# Substitutions in a nanobody designed against a Bacteroidota DUF4168 domain-containing protein

Target, a DUF4168 domain-containing protein from Bacteroidota: MKKNISLLLLALICMTALQAQESMAEQQARLDSSQRVLMKDSLQMTDAQVDTVFAIRNRHWEAIAAVRANSTITVAQQQEQFEMLKQETYAAMRTALGTTLFDRYTQLISSRAQRRNNANAAAPLTGANN

Starting nanobody, numbered sequentially along the chain: QVQLVESGGGLVQAGGSLRLSCAASGLTSSFKLMGWFRQAPGKEREFVAAIASDGRTAYADSVKGRFTISRDNSKNTQYLQMNSLKPEDTAVYYCAAVLFGNSLRAEFFAYWGQGTQVTVSS

In silico complex, binder last:
Amino acid sequence: MKKNISLLLLALICMTALQAQESMAEQQARLDSSQRVLMKDSLQMTDAQVDTVFAIRNRHWEAIAAVRANSTITVAQQQEQFEMLKQETYAAMRTALGTTLFDRYTQLISSRAQRRNNANAAAPLTGANN
Amino acid sequence: QVQLVESGGGLVQAGGSLRLSCAASGLTSSFKLMGWFRQAPGKEREFVAAIASDGRTAYADSVKGRFTISRDNSKNTQYLQMNSLKPEDTAVYYCAAVLFGNSLRAEFFAYWGQGTQVTVSS
């Protein structure tokens, strides 16, 4: 009786931890993997370039979180800081990738997002133009 | 100034369906990820679903197969189709957006709506 309860509890803890890790971490990893595939296959970025892009992204996220945690500023000031952080992030990306590759990345992501989102929203027949 | 406005919430019986909408206003075409969080009374806010700029989606395990997220970038709008609703889905649903990258963590979402109530009765 006690051993069966302990085994069931251990299984529940393992399943919960595994499911939580797979739910959150796996889905984040799928999103990151999709972006990595795009950067490597469509833009011929190296693994080092992709890693740098993710590092810049992570720093941006921490800065966003810090601005959101600042209770001493107004919403308008907060949004002004978000715009500044966006510009700083784009500048860092441009420096890391060079202007040509950065422009291709930005254009490709914009184009794929528009087409894919229209399809997901039950878009009209094929041939829809931007 | 960016604003996110949710609509489509309401009261529905278990097994029913609702479609939430979130319209973004203000000048930003750079949302990399749009998504939904929910908060039930006395519970922590939890991730529900997100859709990235490349069209990839992510869902919380509790809603997979029942909820479908989509977005229309031309209207800066995202949608959450909620089918087979259960009383456990009762919560305030918040629209949110990320400026850069694809995060599923709430603290990295820059913009948030005011929320819309969804109530699922048994």
């Amino acid at each position: 009786m006690k051993k069966n309860i302990s085994l069931l509890l251990l299984a529940l803890i393992c399943m919960t931890a595994l499911q939580a890790q797979e739910s959150m971490a796996e889905q984040q990893a799928r999103l990151d993997s999709s972006q990595r595939v795009l950067m490597k296959d469509s833009l011929q970025m190296t693994d080092a370039q992709v890693d740098t892009v993710f590092a810049i992204r992570n720093r941006h996220w921490e800065a966003i979180a810090a601005v959101r945690a600042n209770s001493t500023i107004t919403v308008a000031q907060q949004q002004e800081q978000f715009e500044m952080l966006k510009q700083e992030t784009y500048a860092a990306m441009r420096t890391a990738l060079g202007t040509t590759l950065f422009d291709r990345y930005t254009q490709l992501i914009s184009s794929r997002a528009q087409r894919r989102n229209n399809a997901n929203a039950a878009a009209p027949l094929t041939g829809a133009n931007n | 100034q960016v604003q996110l406005v949710e609509s489509g919430g309401g009261l529905v019986q278990a097994g029913g369906s609702l479609r939430l909408s979130c319209a973004a206003s203000g000048l930003t075409s750079s949302f990399k990820l749009m998504g939904w969080f929910r908060q039930a009374p006395g519970k922590e806010r939890e991730f529900v679903a997100a859709i990235a700029s490349d069209g990839r989606t992510a869902y919380a395990d509790s809603v997979k197969g029942r909820f479908t997220i989509s977005r229309d970038n031309s209207k800066n709008t995202q949608y959450l189709q909620m089918n087979s609703l259960k009383p456990e889905d009762t919560a305030v649903y918040y629209c949110a957006a990320v400026l850069f990258g694809n995060s599923l963590r709430a603290e990295f979402f820059a913009y948030w709506g005011q929320g819309t109530q969804v109530t699922v009765s048994s």

All structures and effects described here are computed, and none comes from a binding measurement.

## 1. Design with F to Y at position 108

Substituting F to Y at position 108, in CDR3, leaves predicted binding about level with the starting nanobody, which remains the template (the best design so far). Both rings lie against target W61, E62 and A65. Tyrosine adds a hydrogen bond to E62, with no evident benefit.

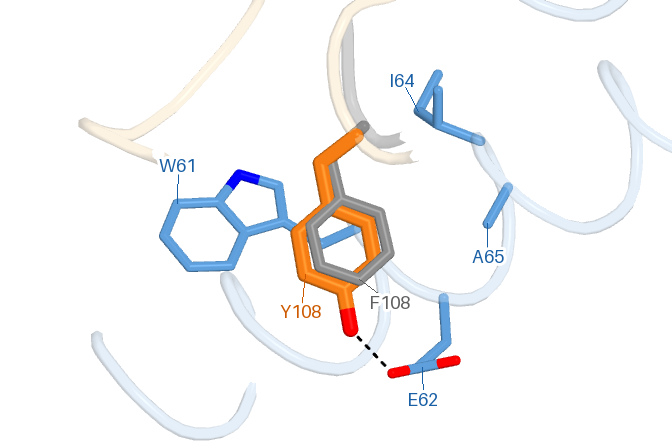
F to Y at position 108 beside target W61, E62, I64 and A65, with the old side chain gray, the new one orange and target residues blue. Each close-up shows one of several predicted models, with close polar atoms joined by dashes; the description keeps to bonds found in a majority of the models.

## 2. Design with F to H at position 108

With F to H at position 108, the nanobody is predicted to bind more tightly, and this design becomes the template. Histidine keeps the packing on target W61 but leaves E62 and A65. Binder L104 now reaches target M24 and the backbone of binder A110 hydrogen-bonds to target R68, while binder R56 stops packing on target S34. The smaller ring may let CDR3 settle more favorably.

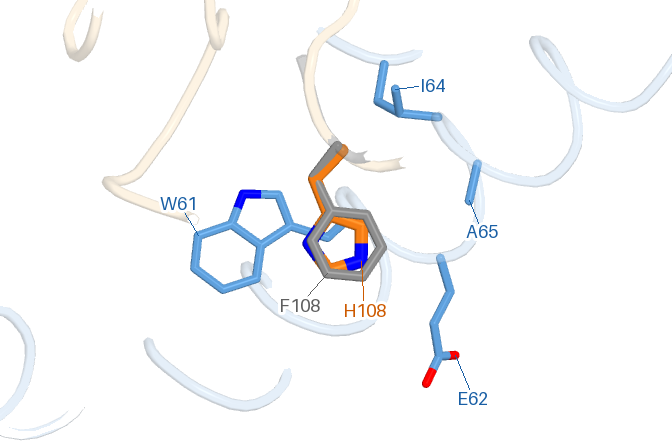
F to H at position 108, with target W61, E62, I64 and A65.

## 3. Design with G to K at position 55

The predicted effect of G to K at position 55, in CDR2, is neutral, so the template stays. Glycine only grazes target R116. The pose shifts and lysine finds no lasting partner, suggesting that this position contributes little.

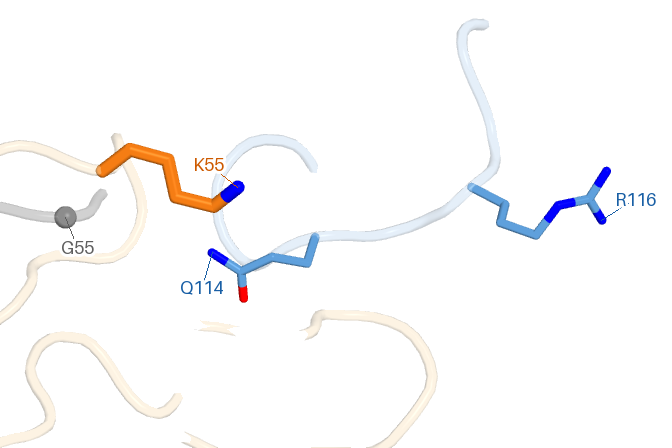
G to K at position 55, with target Q114 and R116.

## 4. Design with G to A at position 101

G to A at position 101, in CDR3, has a strongly negative predicted effect and is dropped. Alanine presses on target R57 and W61, which glycine only brushes. The pose moves, bringing binder N102 against target L125 and breaking the hydrogen bond from the binder's Y59 backbone to target Q27. Even a methyl group may crowd this site, or the loop may need glycine's backbone freedom.

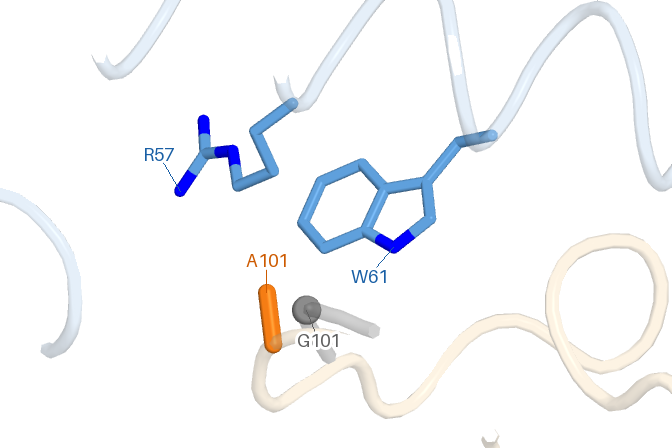
G to A at position 101, with target R57 and W61.

## 5. Design with F to Q at position 100

The design with F to Q at position 100, in CDR3, is predicted to bind far more weakly and is set aside. Phenylalanine nestles among target R57, H60, T89, Y90 and M93, its backbone hydrogen-bonded to W61. With glutamine, the complex cannot be modelled reliably. A flexible polar side chain is probably a poor replacement for a hydrophobic ring in this pocket.

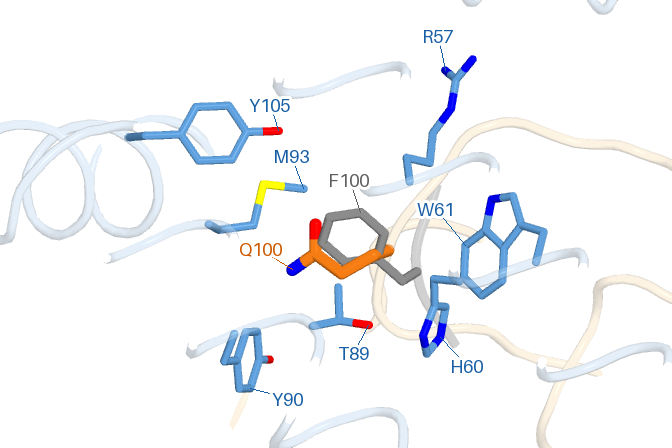
F to Q at position 100, with target R57, H60, W61, T89, Y90, M93 and Y105.

## 6. Design with S to L at position 103

For S to L at position 103, also in CDR3, the predicted effect is strongly negative, and the template keeps serine. That small residue sits against target W61. Leucine yields no dependable binding arrangement, perhaps because its branched side chain lacks room.

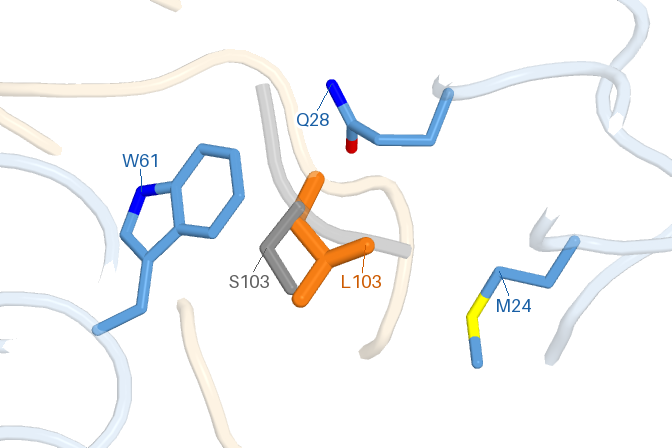
S to L at position 103, with target M24, Q28 and W61.

## 7. Design with S to Y at position 103

Substituting S to Y at position 103 gives a nanobody predicted to bind much more weakly, which is discarded. Its placement on the target is uncertain. Tyrosine retains a hydroxyl group but, like leucine, is much larger than serine, pointing to a size limit beside target W61.

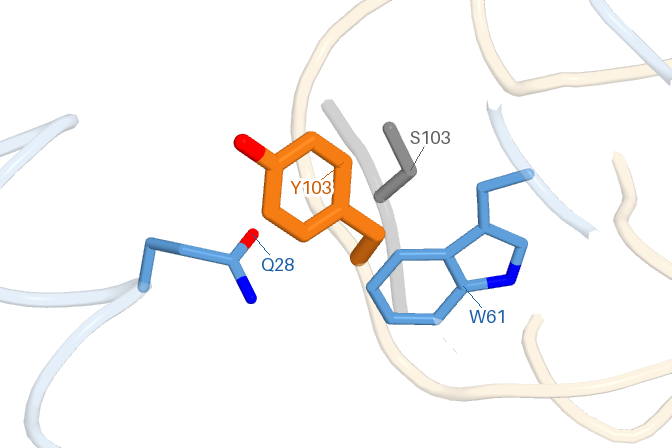
S to Y at position 103, with target Q28 and W61.

## 8. Design with G to L at position 101

G to L at position 101 has a large negative predicted effect, and glycine is retained. Leucine packs against target R57 and W61 in a shifted pose. Binder F100 gains target K86 but loses its contact with R57 and its backbone hydrogen bond to W61. The bond between binder A110 and target R68 also disappears. Bulk here appears to unseat the loop.

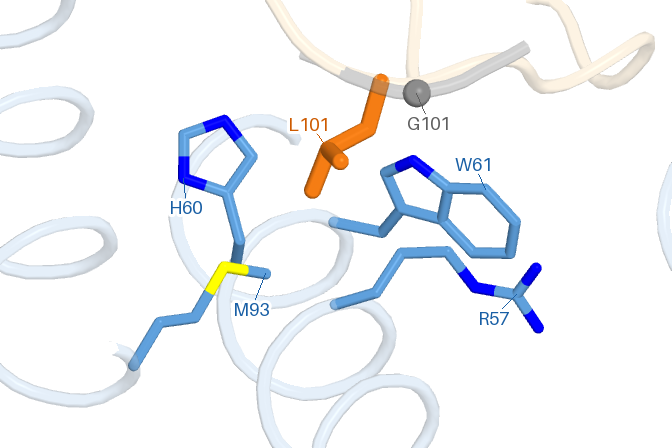
G to L at position 101, with target R57, H60, W61 and M93.

## 9. Design with F to N at position 100

With F to N at position 100, the nanobody is predicted to bind far more weakly, so the template is unchanged. No trustworthy pose emerges. Asparagine, like glutamine, presumably cannot supply the broad nonpolar surface that phenylalanine offers to target Y90, M93 and their neighbors.

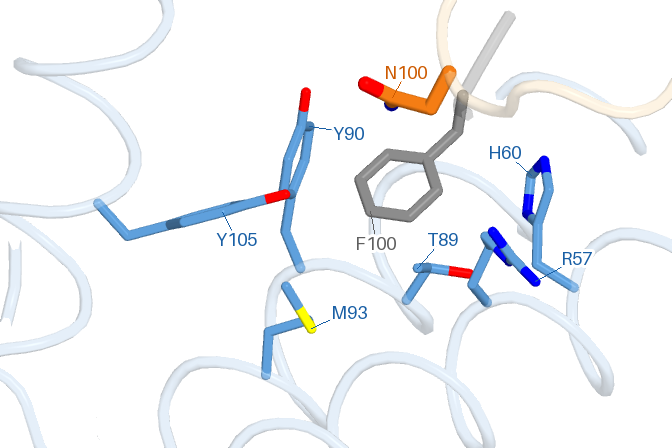
F to N at position 100, laid onto the template's pose, with target R57, H60, T89, Y90, M93 and Y105.

## 10. Design with Y to D at position 59

Y to D at position 59, in CDR2, makes little predicted difference and is not adopted. The tyrosine backbone hydrogen-bonds to target Q27, whereas aspartate only skims that residue after the pose shifts. Neither the ring nor this bond seems essential.

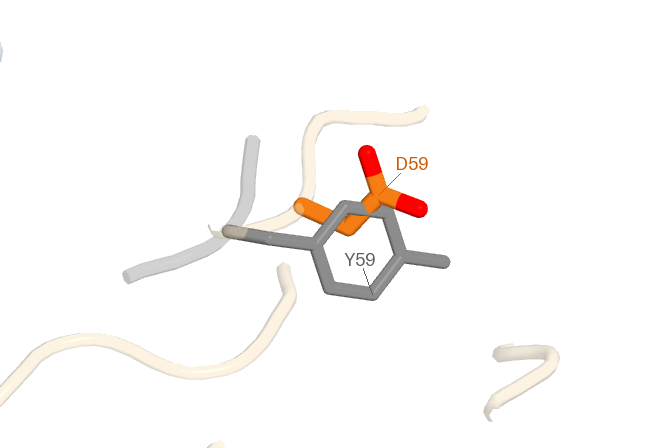
Y to D at position 59, with no target residue near enough to be drawn.

## 11. Design with G to T at position 101

The predicted effect of G to T at position 101 is strongly negative, and the substitution is dropped. Glycine's light contact with target R57 and W61 gives way to a complex too uncertain to interpret. Small, large and polar replacements all fare poorly, consistent with tight space or a backbone shape that favors glycine.

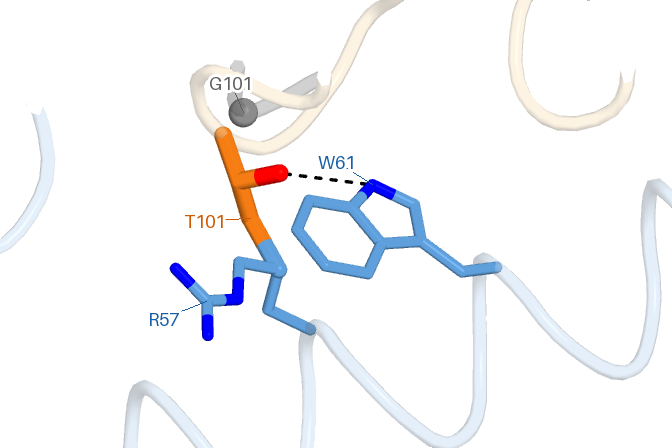
G to T at position 101, with target R57 and W61.

## 12. Design with G to T at position 55

Predicted binding is essentially unchanged by G to T at position 55, and the template stands. Glycine's marginal contact with target R116 is replaced by no stable interaction. As with lysine, the side chain seems to be accommodated without being used.

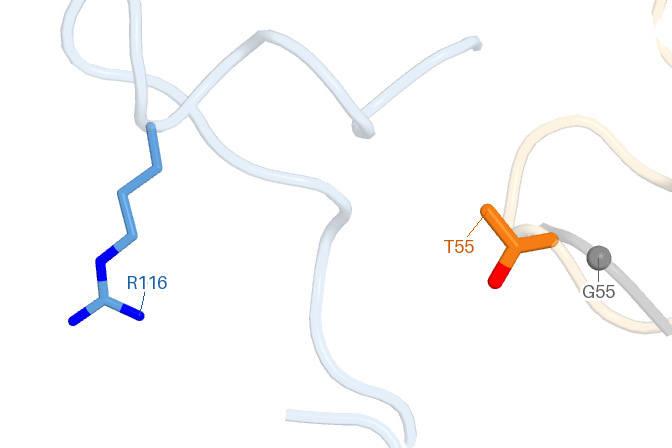
G to T at position 55, with target R116.

## 13. Design with K to R at position 32

K to R at position 32, in CDR1, has a positive predicted effect and gives the new template. Lysine scarcely reaches target I109, whereas arginine packs on it and hydrogen-bonds to target Q35. In the adjusted pose, binder S53 bonds to the backbone of I109, and binder N73 and F100 meet target S111 and Y105, respectively. Because the charge is unchanged, the gain plausibly reflects arginine's reach and the accompanying repositioning.

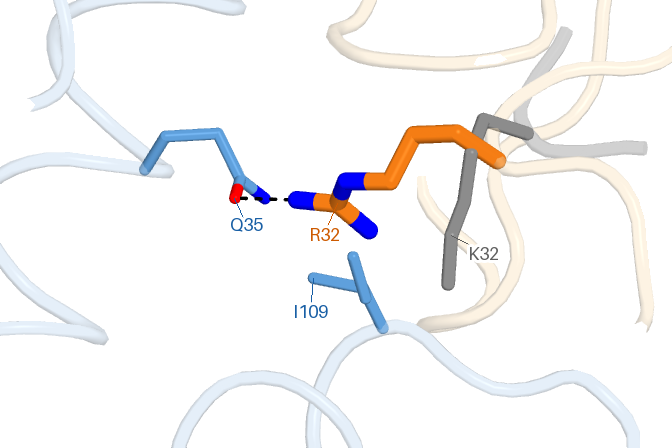
K to R at position 32, with target Q35 and I109.

## 14. Design with R to D at position 32

Substituting R to D at position 32 is predicted to be roughly neutral, so arginine stays. Aspartate trades the contacts with target Q35 and I109 for a hydrogen bond to target Y105. As the pose moves, binder D54 switches from target Q35 to S34, binder F100 gains target K86, and binder V2 and S53 lose their hydrogen bonds. These exchanges may balance out, and positive charge appears dispensable here.

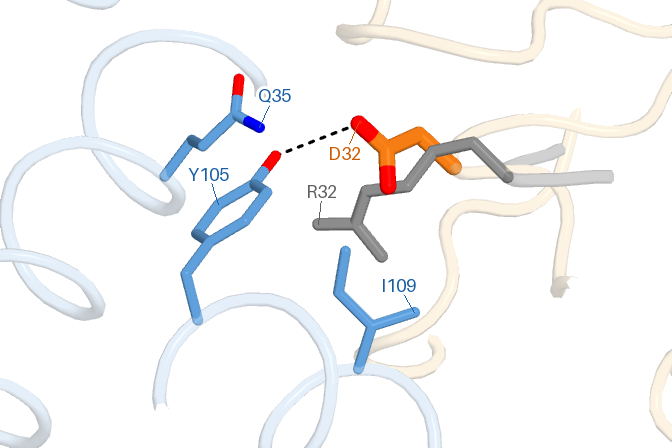
R to D at position 32, with target Q35, Y105 and I109.

## 15. Design with L to S at position 99

L to S at position 99, in CDR3, has no clear predicted effect and is not carried forward. Leucine rests on target H60, F82 and K86, while serine makes only glancing contact with H60 and K86. The shifted pose adds a salt bridge between binder K64 and target E22 but costs contacts at binder S53, D54 and N73. These changes do not readily explain why the lost packing is tolerated.

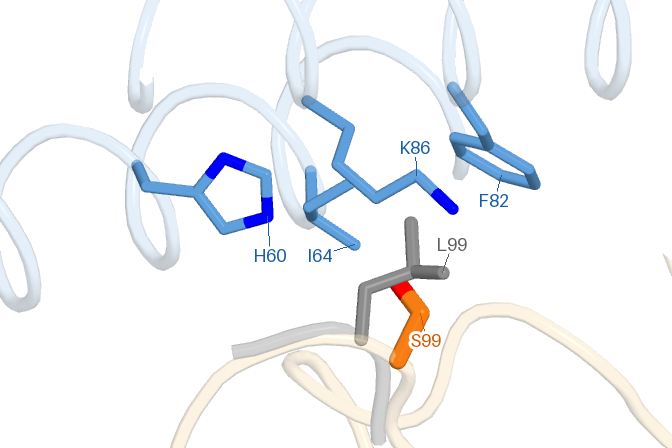
L to S at position 99, with target H60, I64, F82 and K86.

## 16. Design with N to L at position 102

The design with N to L at position 102, in CDR3, is predicted to bind more tightly and replaces the template. Leucine preserves the backbone hydrogen bond to target Q28 and the packing on L31, and extends to Q35. The pose shifts so that binder T28 and S29 hydrogen-bond to target E83, with S29 also against K86. Binder D54, N73 and F100 lose target Q35, S111 and Y105, respectively. A nonpolar side chain probably suits L31 better, although the new CDR1 contacts may also contribute.

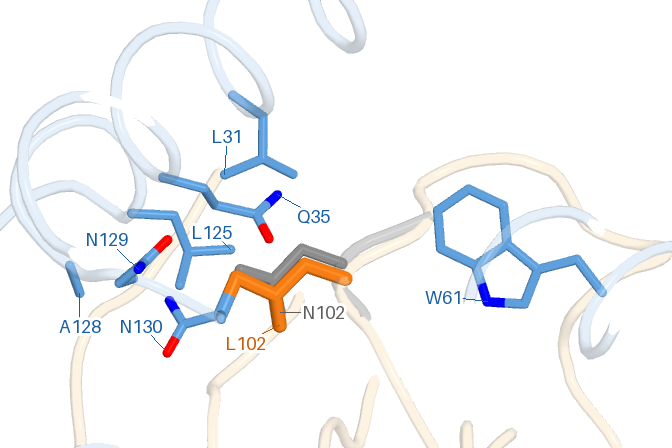
N to L at position 102, with target L31, Q35, W61, L125, A128, N129 and N130.

## Final design and what the target favors

The best design combines F to H at position 108, K to R at position 32 and N to L at position 102. Its interface is modelled with confidence, and it is predicted to bind far more tightly than the starting nanobody.

Final sequence: QVQLVESGGGLVQAGGSLRLSCAASGLTSSFRLMGWFRQAPGKEREFVAAIASDGRTAYADSVKGRFTISRDNSKNTQYLQMNSLKPEDTAVYYCAAVLFGLSLRAEHFAYWGQGTQVTVSS

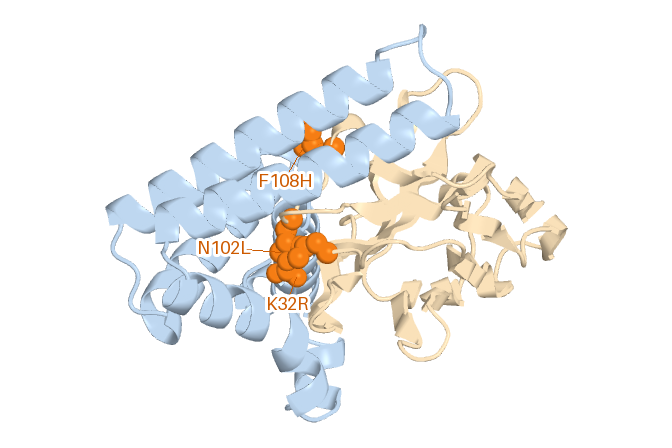
The final complex, with the target pale blue, the nanobody pale orange and side chains that differ from the start as orange spheres.

The predictions favor an interface centered on CDR3. Binder position 100 suits a hydrophobic ring in the pocket formed by target R57, H60, T89, Y90 and M93. Beside target W61, they favor glycine at 101, a small residue such as serine at 103, and histidine over the larger rings at 108. Leucine is preferred to asparagine at 102, against target L31 and Q35. Binder L104, A110 and Y111 extend the modelled interface but are untested.

In CDR1, arginine at 32 is favored over lysine, with aspartate performing comparably to arginine. Binder positions 55, 59 and 99 tolerate the substitutions tried without gaining from them. The changes to avoid, on these predictions, are polar amides at 100, added side chains at 101 and bulk at 103.